Designing a minibinder against a bacterial DUF2147 protein

The target was a bacterial DUF2147 domain-containing protein, possibly just one domain of it, with this sequence: MKKINFYWIFIIIISESIFASEATLLGYWLTSESIVQIKHCENELCAQIEYIFVKEGVDPKSILDSNNTNPELQSRSLIGINLFEGFKKDIDVNKSIKGGRIYSPKEGKFFKAKLSLLKNGDLKVEGCVLFICDGEEWKPLIVTINPDGSHTAVLKNATE

The starting binder was a three-helix minibinder of 72 residues: DEEEFEEAIIFLYRRIKRIKSKKELEEYVDELERSYEKEKPDYPDIDESDIESIARLLAALLKKRLAEIEDE

Predicted starting complex, target first:
Amino acid sequence: MKKINFYWIFIIIISESIFASEATLLGYWLTSESIVQIKHCENELCAQIEYIFVKEGVDPKSILDSNNTNPELQSRSLIGINLFEGFKKDIDVNKSIKGGRIYSPKEGKFFKAKLSLLKNGDLKVEGCVLFICDGEEWKPLIVTINPDGSHTAVLKNATE
Amino acid sequence: DEEEFEEAIIFLYRRIKRIKSKKELEEYVDELERSYEKEKPDYPDIDESDIESIARLLAALLKKRLAEIEDE
């Protein structure tokens, strides 16, 4: 009669806890005007703009960072830029996440950031001046790369 | 500091304009009060006259927004 291996059960539980704590933020997110990927960049989290919703006939890559307060950056495409600065990987997703900054293309600069993972799975992303914050809720996406190289994105929390 | 104050007012105005119900407005006021009390040690350079000015503008904006909501 085989004994239950508590050593294996213990290892599995520890592994799941570690990944759940940080991995919840990783992936694709729908914003009001774009699709953003949160991923690891060395010792920090990145939020890279992957796609921008544009009117028919407009090339998304033609949307430039033209409001940037640094003139040397004004001619770069918004696609591919990183919206996050200073977010360490060791983040507790059960609390408001502070200590980093978020770039606003509309204002052309970084603001102190506050991130909050909501119970419905949305990520509340805020820029703050003093204690006053403004932002939006990003909705999680599942993104599939099709065999022809095209992308399909669906809302992760689409329920009836 | 005056530039930072003006930016804060713009943020406050934008946020309040998006609030559609009295319940949401009350929740936002509670959130601001909690945020101020929790975060004020992080802002040692804010003097009392700036805080009072922000509080007055907040009260005026909230009163105006509440009236707009009640007329809808």

The site on the target consisted mainly of strands. It included a hydrophobic stretch from Val129 to Ile132, with Leu130 and Phe131 in a loop, along with Phe111 and charged residues such as Glu107, Lys109, Lys114 and Asp134.

All structures and outcomes here were computed, and none was confirmed by experiment. Each trial made substitutions in the best binder so far, called the incumbent, and was compared with it.

Trial 1. E3D and E4K were tried, and predicted binding held steady. In the binder's first helix, position 3 had no stable contact with either side chain. Position 4 moved from target Leu130 to Val129, apparently tolerating the charge reversal, and binder Glu39 picked up target Phe131. The starting design remained the incumbent.

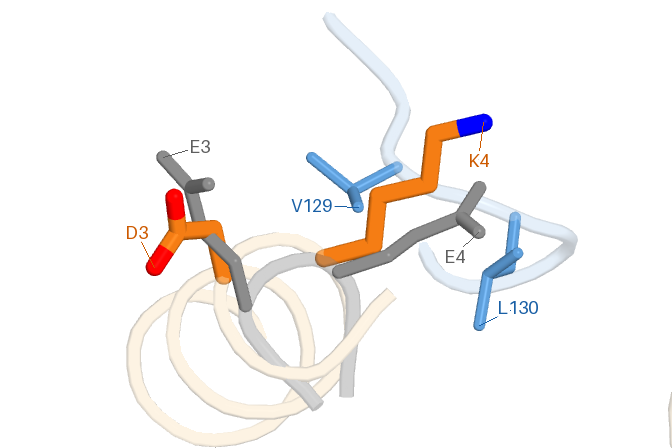
E4K and E3D near target Val129 and Leu130, with the old binder laid onto the new pose; in close-ups, old side chains are gray, new ones orange and target residues blue. In every panel, a dashed line is a polar contact in that particular model; some don't hold up in repeat predictions, and the text doesn't count them.

Trial 2. With F11L and I46H, binding was expected to be comparable. Binder Phe11 had lain across target Phe111, Gly127, Cys128, Val129 and Asp134. Leucine gave up the first two but reached Ile132 and Cys133, which suggested that another hydrophobic side chain could serve here. In the binder's loop, His46 only grazed target Leu130, where isoleucine had packed. Neither substitution was kept.

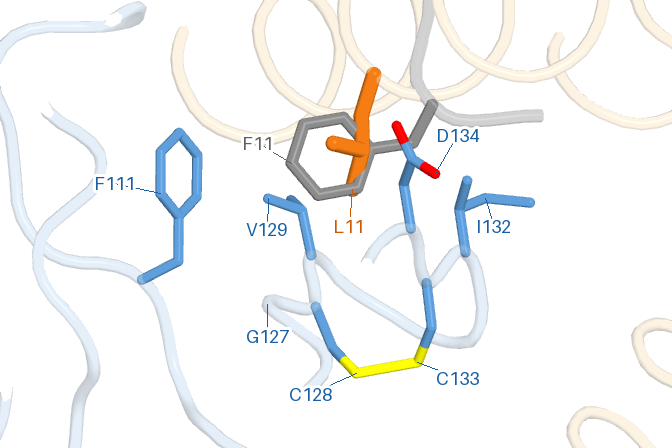
F11L with target Phe111, Gly127 to Val129 and Ile132 to Asp134.

Trial 3. The E3R and R18D variant was predicted to bind more weakly than the incumbent. Binder Glu3 had no regular partner, but Arg18, in the first helix, had formed a salt bridge with target Asp134 and a hydrogen bond to the Gly135 backbone. Aspartate would put one negative charge near another. That explanation remained an inference, since the variant could not be placed reliably on the target.

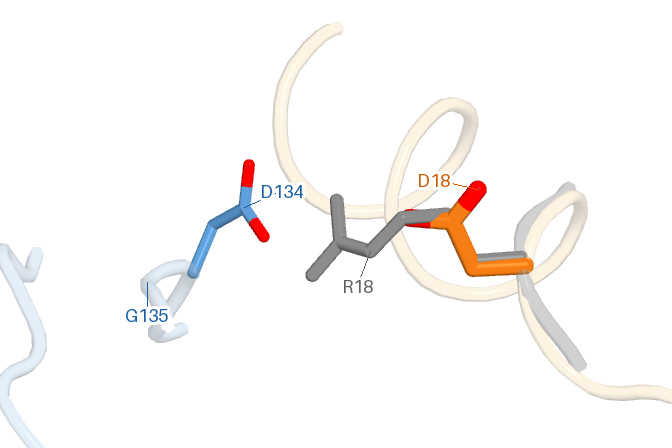
R18D beside target Asp134 and Gly135, with the variant laid onto the incumbent's pose.

Trial 4. Taken together, R18E and Y28H appeared to disfavor modelled binding strongly. An acid again replaced the binder arginine that paired with target Asp134, while Tyr28, in the binder's second helix, had only brushed target Ile132 and Cys133. Charge repulsion was plausible, but no dependable pose emerged, and either substitution could have contributed.

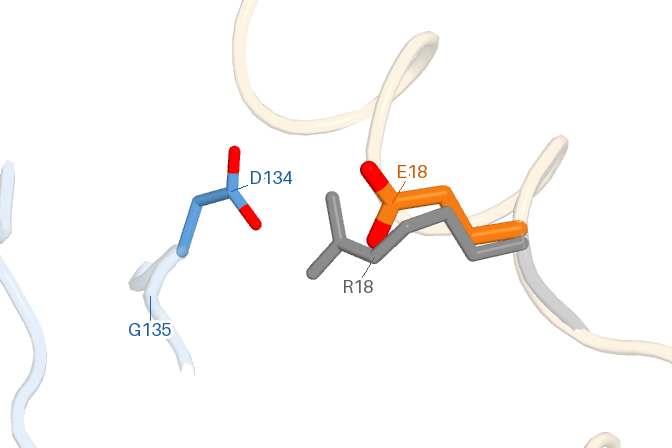
R18E beside target Asp134 and Gly135, with the variant laid onto the incumbent's pose.

Trial 5. R14L and E31P were tried, and computed binding dropped. Binder Arg14 had formed a salt bridge with target Glu107, and binder Glu31 another with target Lys124. Neither replacement carried a charge, and proline, lacking a backbone amide hydrogen, may also have disturbed the second helix. The variant's placement was too uncertain to show new contacts.

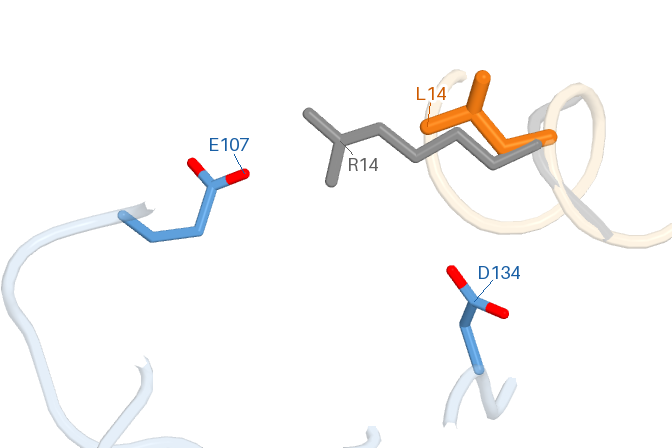
R14L near target Glu107 and Asp134, with the variant laid onto the incumbent's pose.

Trial 6. With F11H and Y36V, binding was expected to be far poorer. Histidine put a smaller, more polar ring in place of binder Phe11, and valine removed the second-helix ring that had rested on target Phe131. No convincing pose resulted, so a loss of hydrophobic packing at one or both places was only a likely explanation.

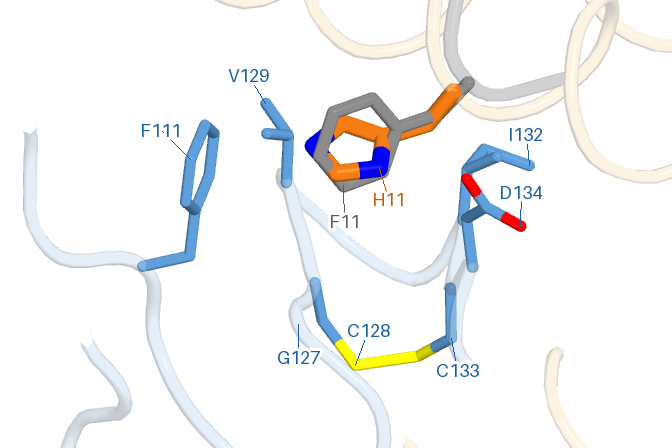
F11H with target Phe111, Gly127 to Val129 and Ile132 to Asp134.

Trial 7. The Y28H and I54V variant was predicted to bind much more weakly than the incumbent. Both original binder residues had made only glancing contacts, Tyr28 with target Ile132 and Cys133, and Ile54, in the third helix, with target Leu130, Phe131 and Ile132. These did not explain so large a loss, and the variant had no reliable pose. Y28H had now appeared in two large losses, though never alone.

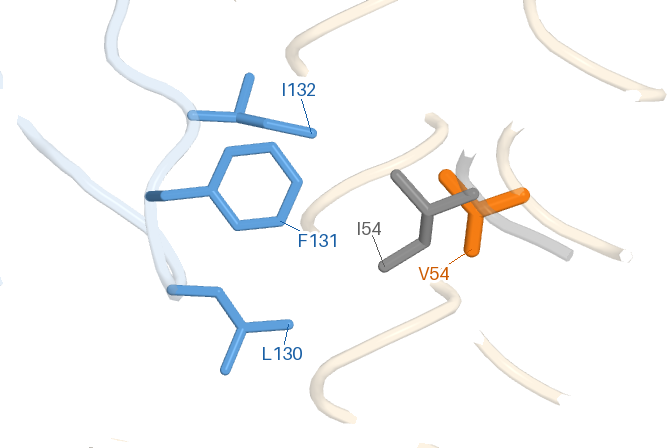
I54V with target Leu130, Phe131 and Ile132.

Trial 8. As a pair, A8Y and R18K appeared to disfavor predicted binding heavily. Binder Ala8 had sat against target Val129, where tyrosine might have been too bulky. Lysine preserved the charge of binder Arg18 but lacked the guanidinium group that lets arginine donate hydrogen bonds across a broad front. Without a trustworthy pose, neither idea could be checked.

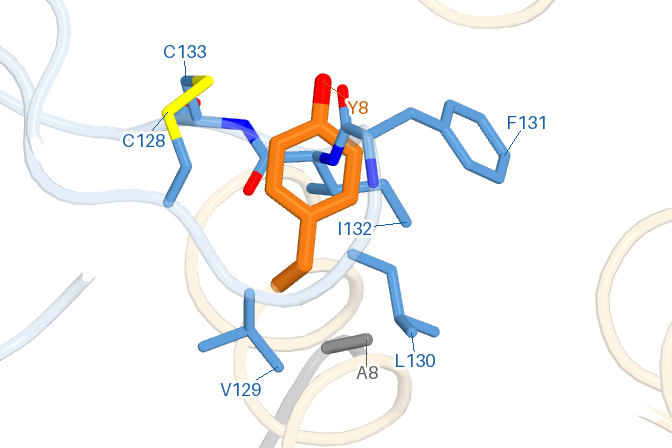
A8Y against target Cys128 through Cys133, with the variant laid onto the incumbent's pose.

Trial 9. A55F was tried, and modelled binding rose. Ala55, in the binder's third helix, had made no lasting contact, whereas phenylalanine reached target Phe131. Neighbouring binder Ile54 also settled against that ring. Because this substitution came alone, the gain could be assigned to it, and probably arose from burying more of the target's hydrophobic loop. This variant became the incumbent.

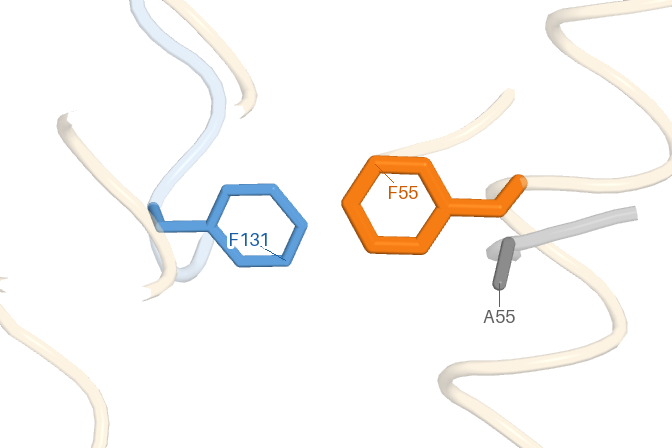
A55F with target Phe131.

Trial 10. With L32R, binding was expected to be poorer. Leu32, in the binder's second helix, had packed against target Phe131 and Ile132. Arginine instead formed a salt bridge with target Glu126, hydrogen-bonded to the Phe131 backbone and lay against Cys133, while binder Asp42 paired with target Lys98. The new polar contacts apparently did not repay the lost hydrophobic packing, perhaps because charged groups are costly to remove from water. Leucine stayed.

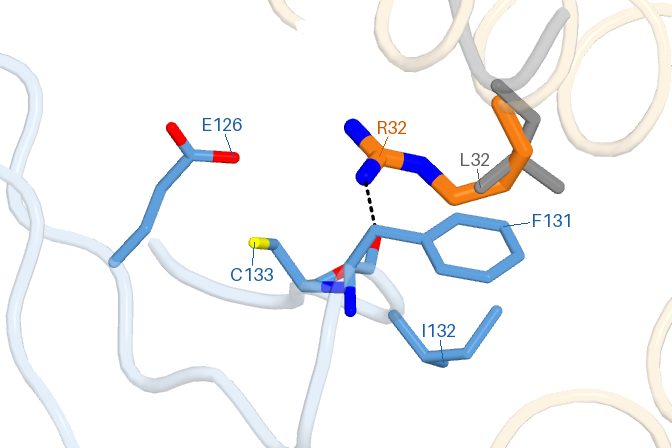
L32R with target Glu126, Phe131, Ile132 and Cys133.

Trial 11. The A8N and R15G variant had far weaker computed binding than the incumbent. In the binder's first helix, Ala8 had touched target Val129 and Leu130, and Arg15 had both packed against and formed a salt bridge with target Asp134. The variant's pose was unresolved. Asparagine may have been too large or polar for its surroundings, while glycine removed the charge and may have loosened the helix.

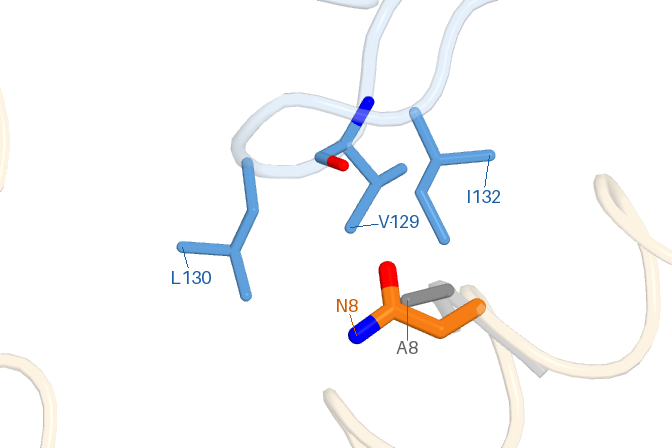
A8N with target Val129, Leu130 and Ile132.

Trial 12. Together, F11Y and I46P appeared to disfavor modelled binding sharply. Tyrosine added a hydroxyl to the binder ring lying on target Phe111 and Gly127 to Val129, where it may have lacked a hydrogen-bond partner. Proline could have reshaped the binder loop that met target Leu130. No credible pose was available to distinguish these possibilities.

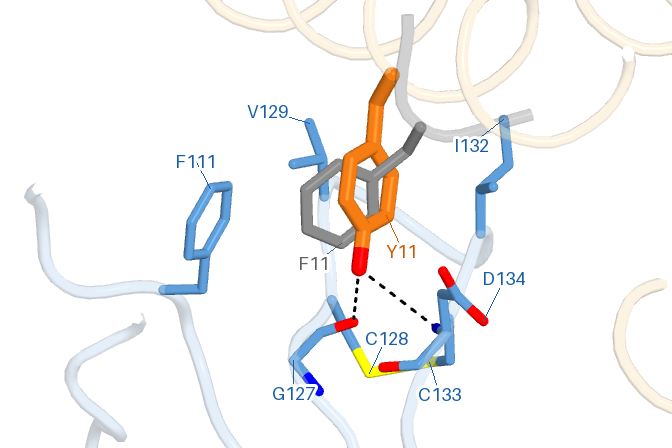
F11Y with target Phe111, Gly127 to Val129 and Ile132 to Asp134.

Trial 13. I19A and Y43L were tried, and predicted binding rose. Both lay in binder loops, and position 19 had no consistent target contact before or after. Leu43 kept the tyrosine's packing against target Leu130 and Phe131 but lost its hydrogen bond to the Leu130 backbone. Meanwhile, binder Tyr28 gained one to the backbone of target Cys133. Leucine plausibly suited the hydrophobic loop, although the credit could not be divided. Both substitutions were carried forward.

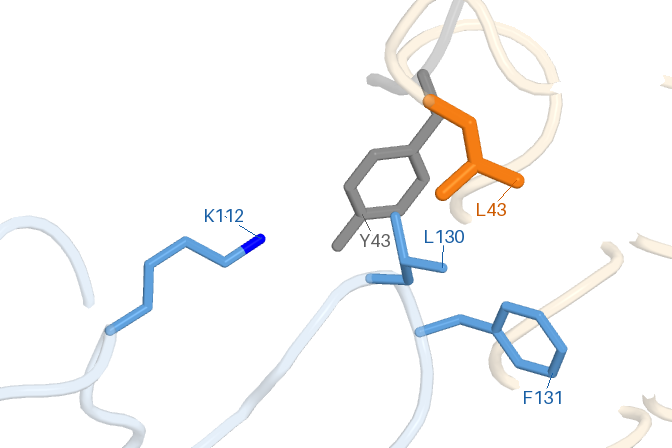
Y43L with target Lys112, Leu130 and Phe131.

Trial 14. With E4P and Y28K, binding was expected to be much poorer. Binder Pro4 scarcely reached target Val129 and Leu130, where glutamate had packed, and binder Lys28 lost the hydrogen bond to target Cys133. Although binder Phe11 and Arg15 gained contacts, Arg18 lost its bond to target Gly135 and Ile54 came away from target Ile132. These scattered changes suggested that the interface had shifted as a whole. The incumbent stayed.

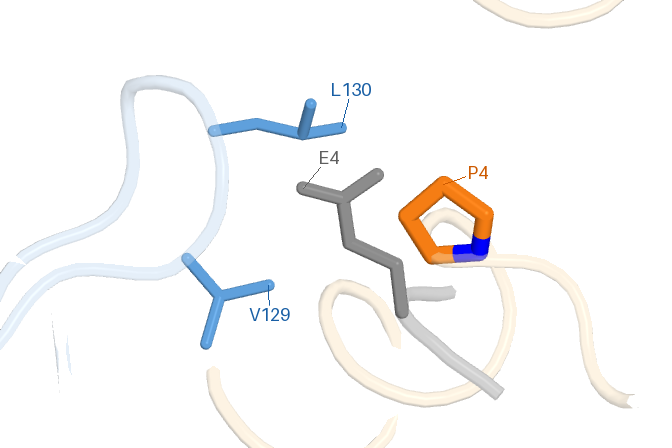
E4P with target Val129 and Leu130.

Trial 15. The L32V and S35D variant was predicted to bind more strongly than the incumbent. In the binder's second helix, valine preserved the packing against target Phe131 and Ile132 that arginine had lost in trial 10. Binder Ser35 had only skimmed target Phe131, whereas aspartate formed a salt bridge with target Lys114. Binder Ala8 also reached target Ile132. Adding a charge pair while retaining hydrophobic contact may have explained the gain, and both substitutions were kept.

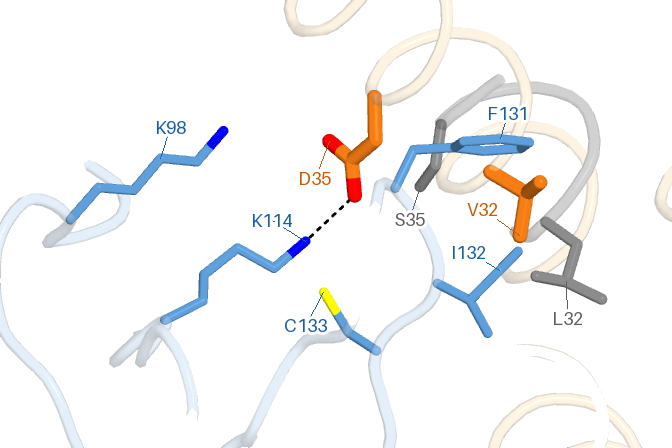
L32V and S35D with target Lys98, Lys114, Phe131, Ile132 and Cys133.

Trial 16. Taken on its own, F5L appeared neutral for predicted binding. Both side chains at this first-helix position made only marginal contact with target Leu130, so the exchange probably changed little at the interface. The incumbent retained Phe5.

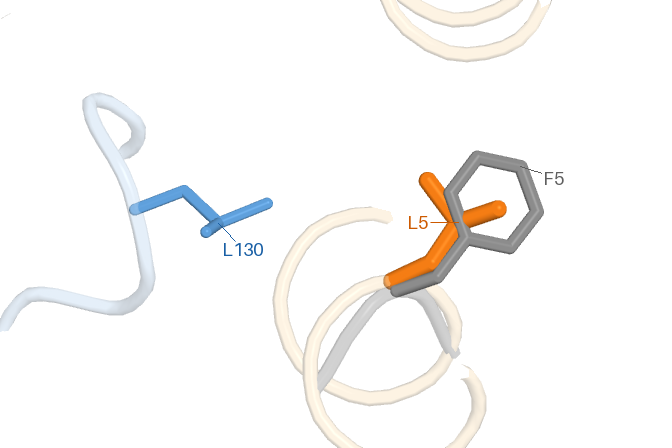
F5L with target Leu130.

Trial 17. E7Y and E31D were tried, and computed binding rose. Binder Glu7 had formed a salt bridge with target Lys109 and touched Val129. Tyrosine traded that bridge for broader packing across target Glu107, Lys109, Phe111 and Val129. Binder Asp31 lost the glutamate's salt bridges to target Lys114 and Lys124, but also its closeness to the like-charged Glu126. Wider packing, reduced repulsion or both may have helped. This variant became the incumbent.

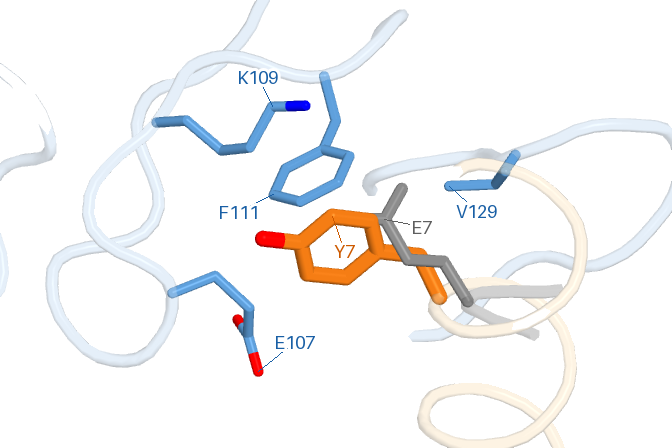
E7Y with target Glu107, Lys109, Phe111 and Val129.

Trial 18. With Y7L and A8Y, binding was expected to be far poorer. Binder Leu7 retained only target Phe111 as a partner, while binder Tyr8 met target Val129 and Ile132, as alanine had. Binder Glu3 lost a salt bridge to target Lys109, though binder Glu39 gained one to target Lys112. Reduced coverage at position 7 or crowding at position 8 could have been responsible. Neither substitution was kept.

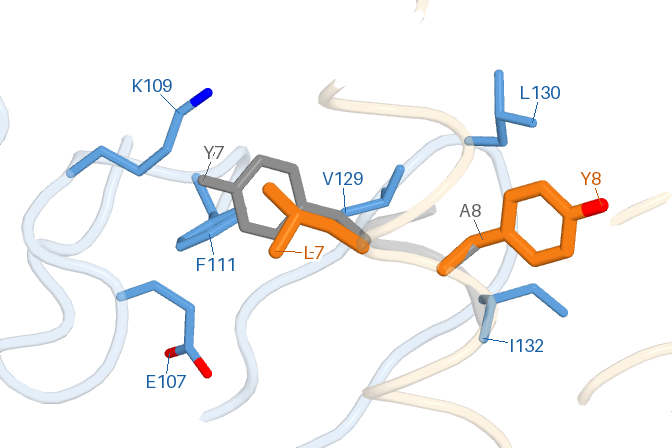
Y7L and A8Y with target Glu107, Lys109, Phe111, Val129, Leu130 and Ile132.

The best design overall came from trial 17 and was predicted to bind far better than the start, with a confidently modelled interface. It carried E7Y, I19A, E31D, L32V, S35D, Y43L and A55F: DEEEFEYAIIFLYRRIKRAKSKKELEEYVDDVERDYEKEKPDLPDIDESDIESIFRLLAALLKKRLAEIEDE

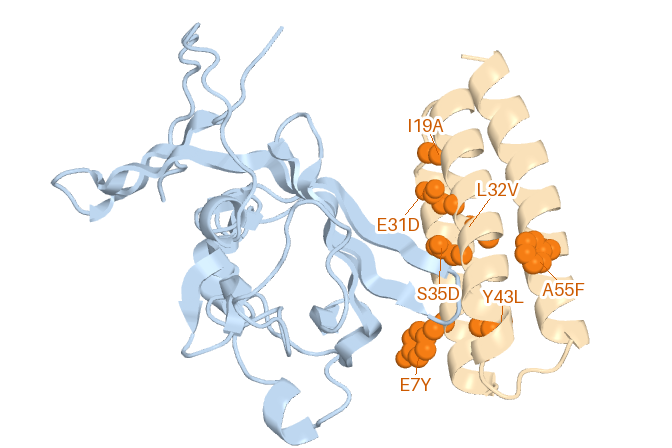
The final complex, with the target pale blue, the binder pale orange and side chains that differ from the start as orange spheres.

Against this target, the predictions favored hydrophobic cover for Leu130, Phe131 and Ile132, supplied by binder Val32, Tyr36, Leu43, Pro44, Ile46, Ile54 and Phe55. Of the retained substitutions, only A55F was tested alone. Along the binder's first helix, they favored tyrosine at position 7, a small residue at 8 and a nonpolar one at 11, either phenylalanine or leucine, all facing target Val129 and its neighbours.

Around this core, the favored design paired binder Arg14 and Arg18 with the target's acidic Glu107 and Asp134 patch, and binder Glu3 and Asp35 with target Lys109 and Lys114. Binder Tyr28 hydrogen-bonded to the target backbone at Cys133. The clearest thing to avoid was trading hydrophobic packing at binder position 32 for arginine. The predictions also disfavored variants that replaced binder Arg14, Arg15, Arg18 or Tyr28, enlarged Ala8, put a polar ring at position 11, or introduced proline or glycine into a helix, although each of those warnings rested on paired substitutions.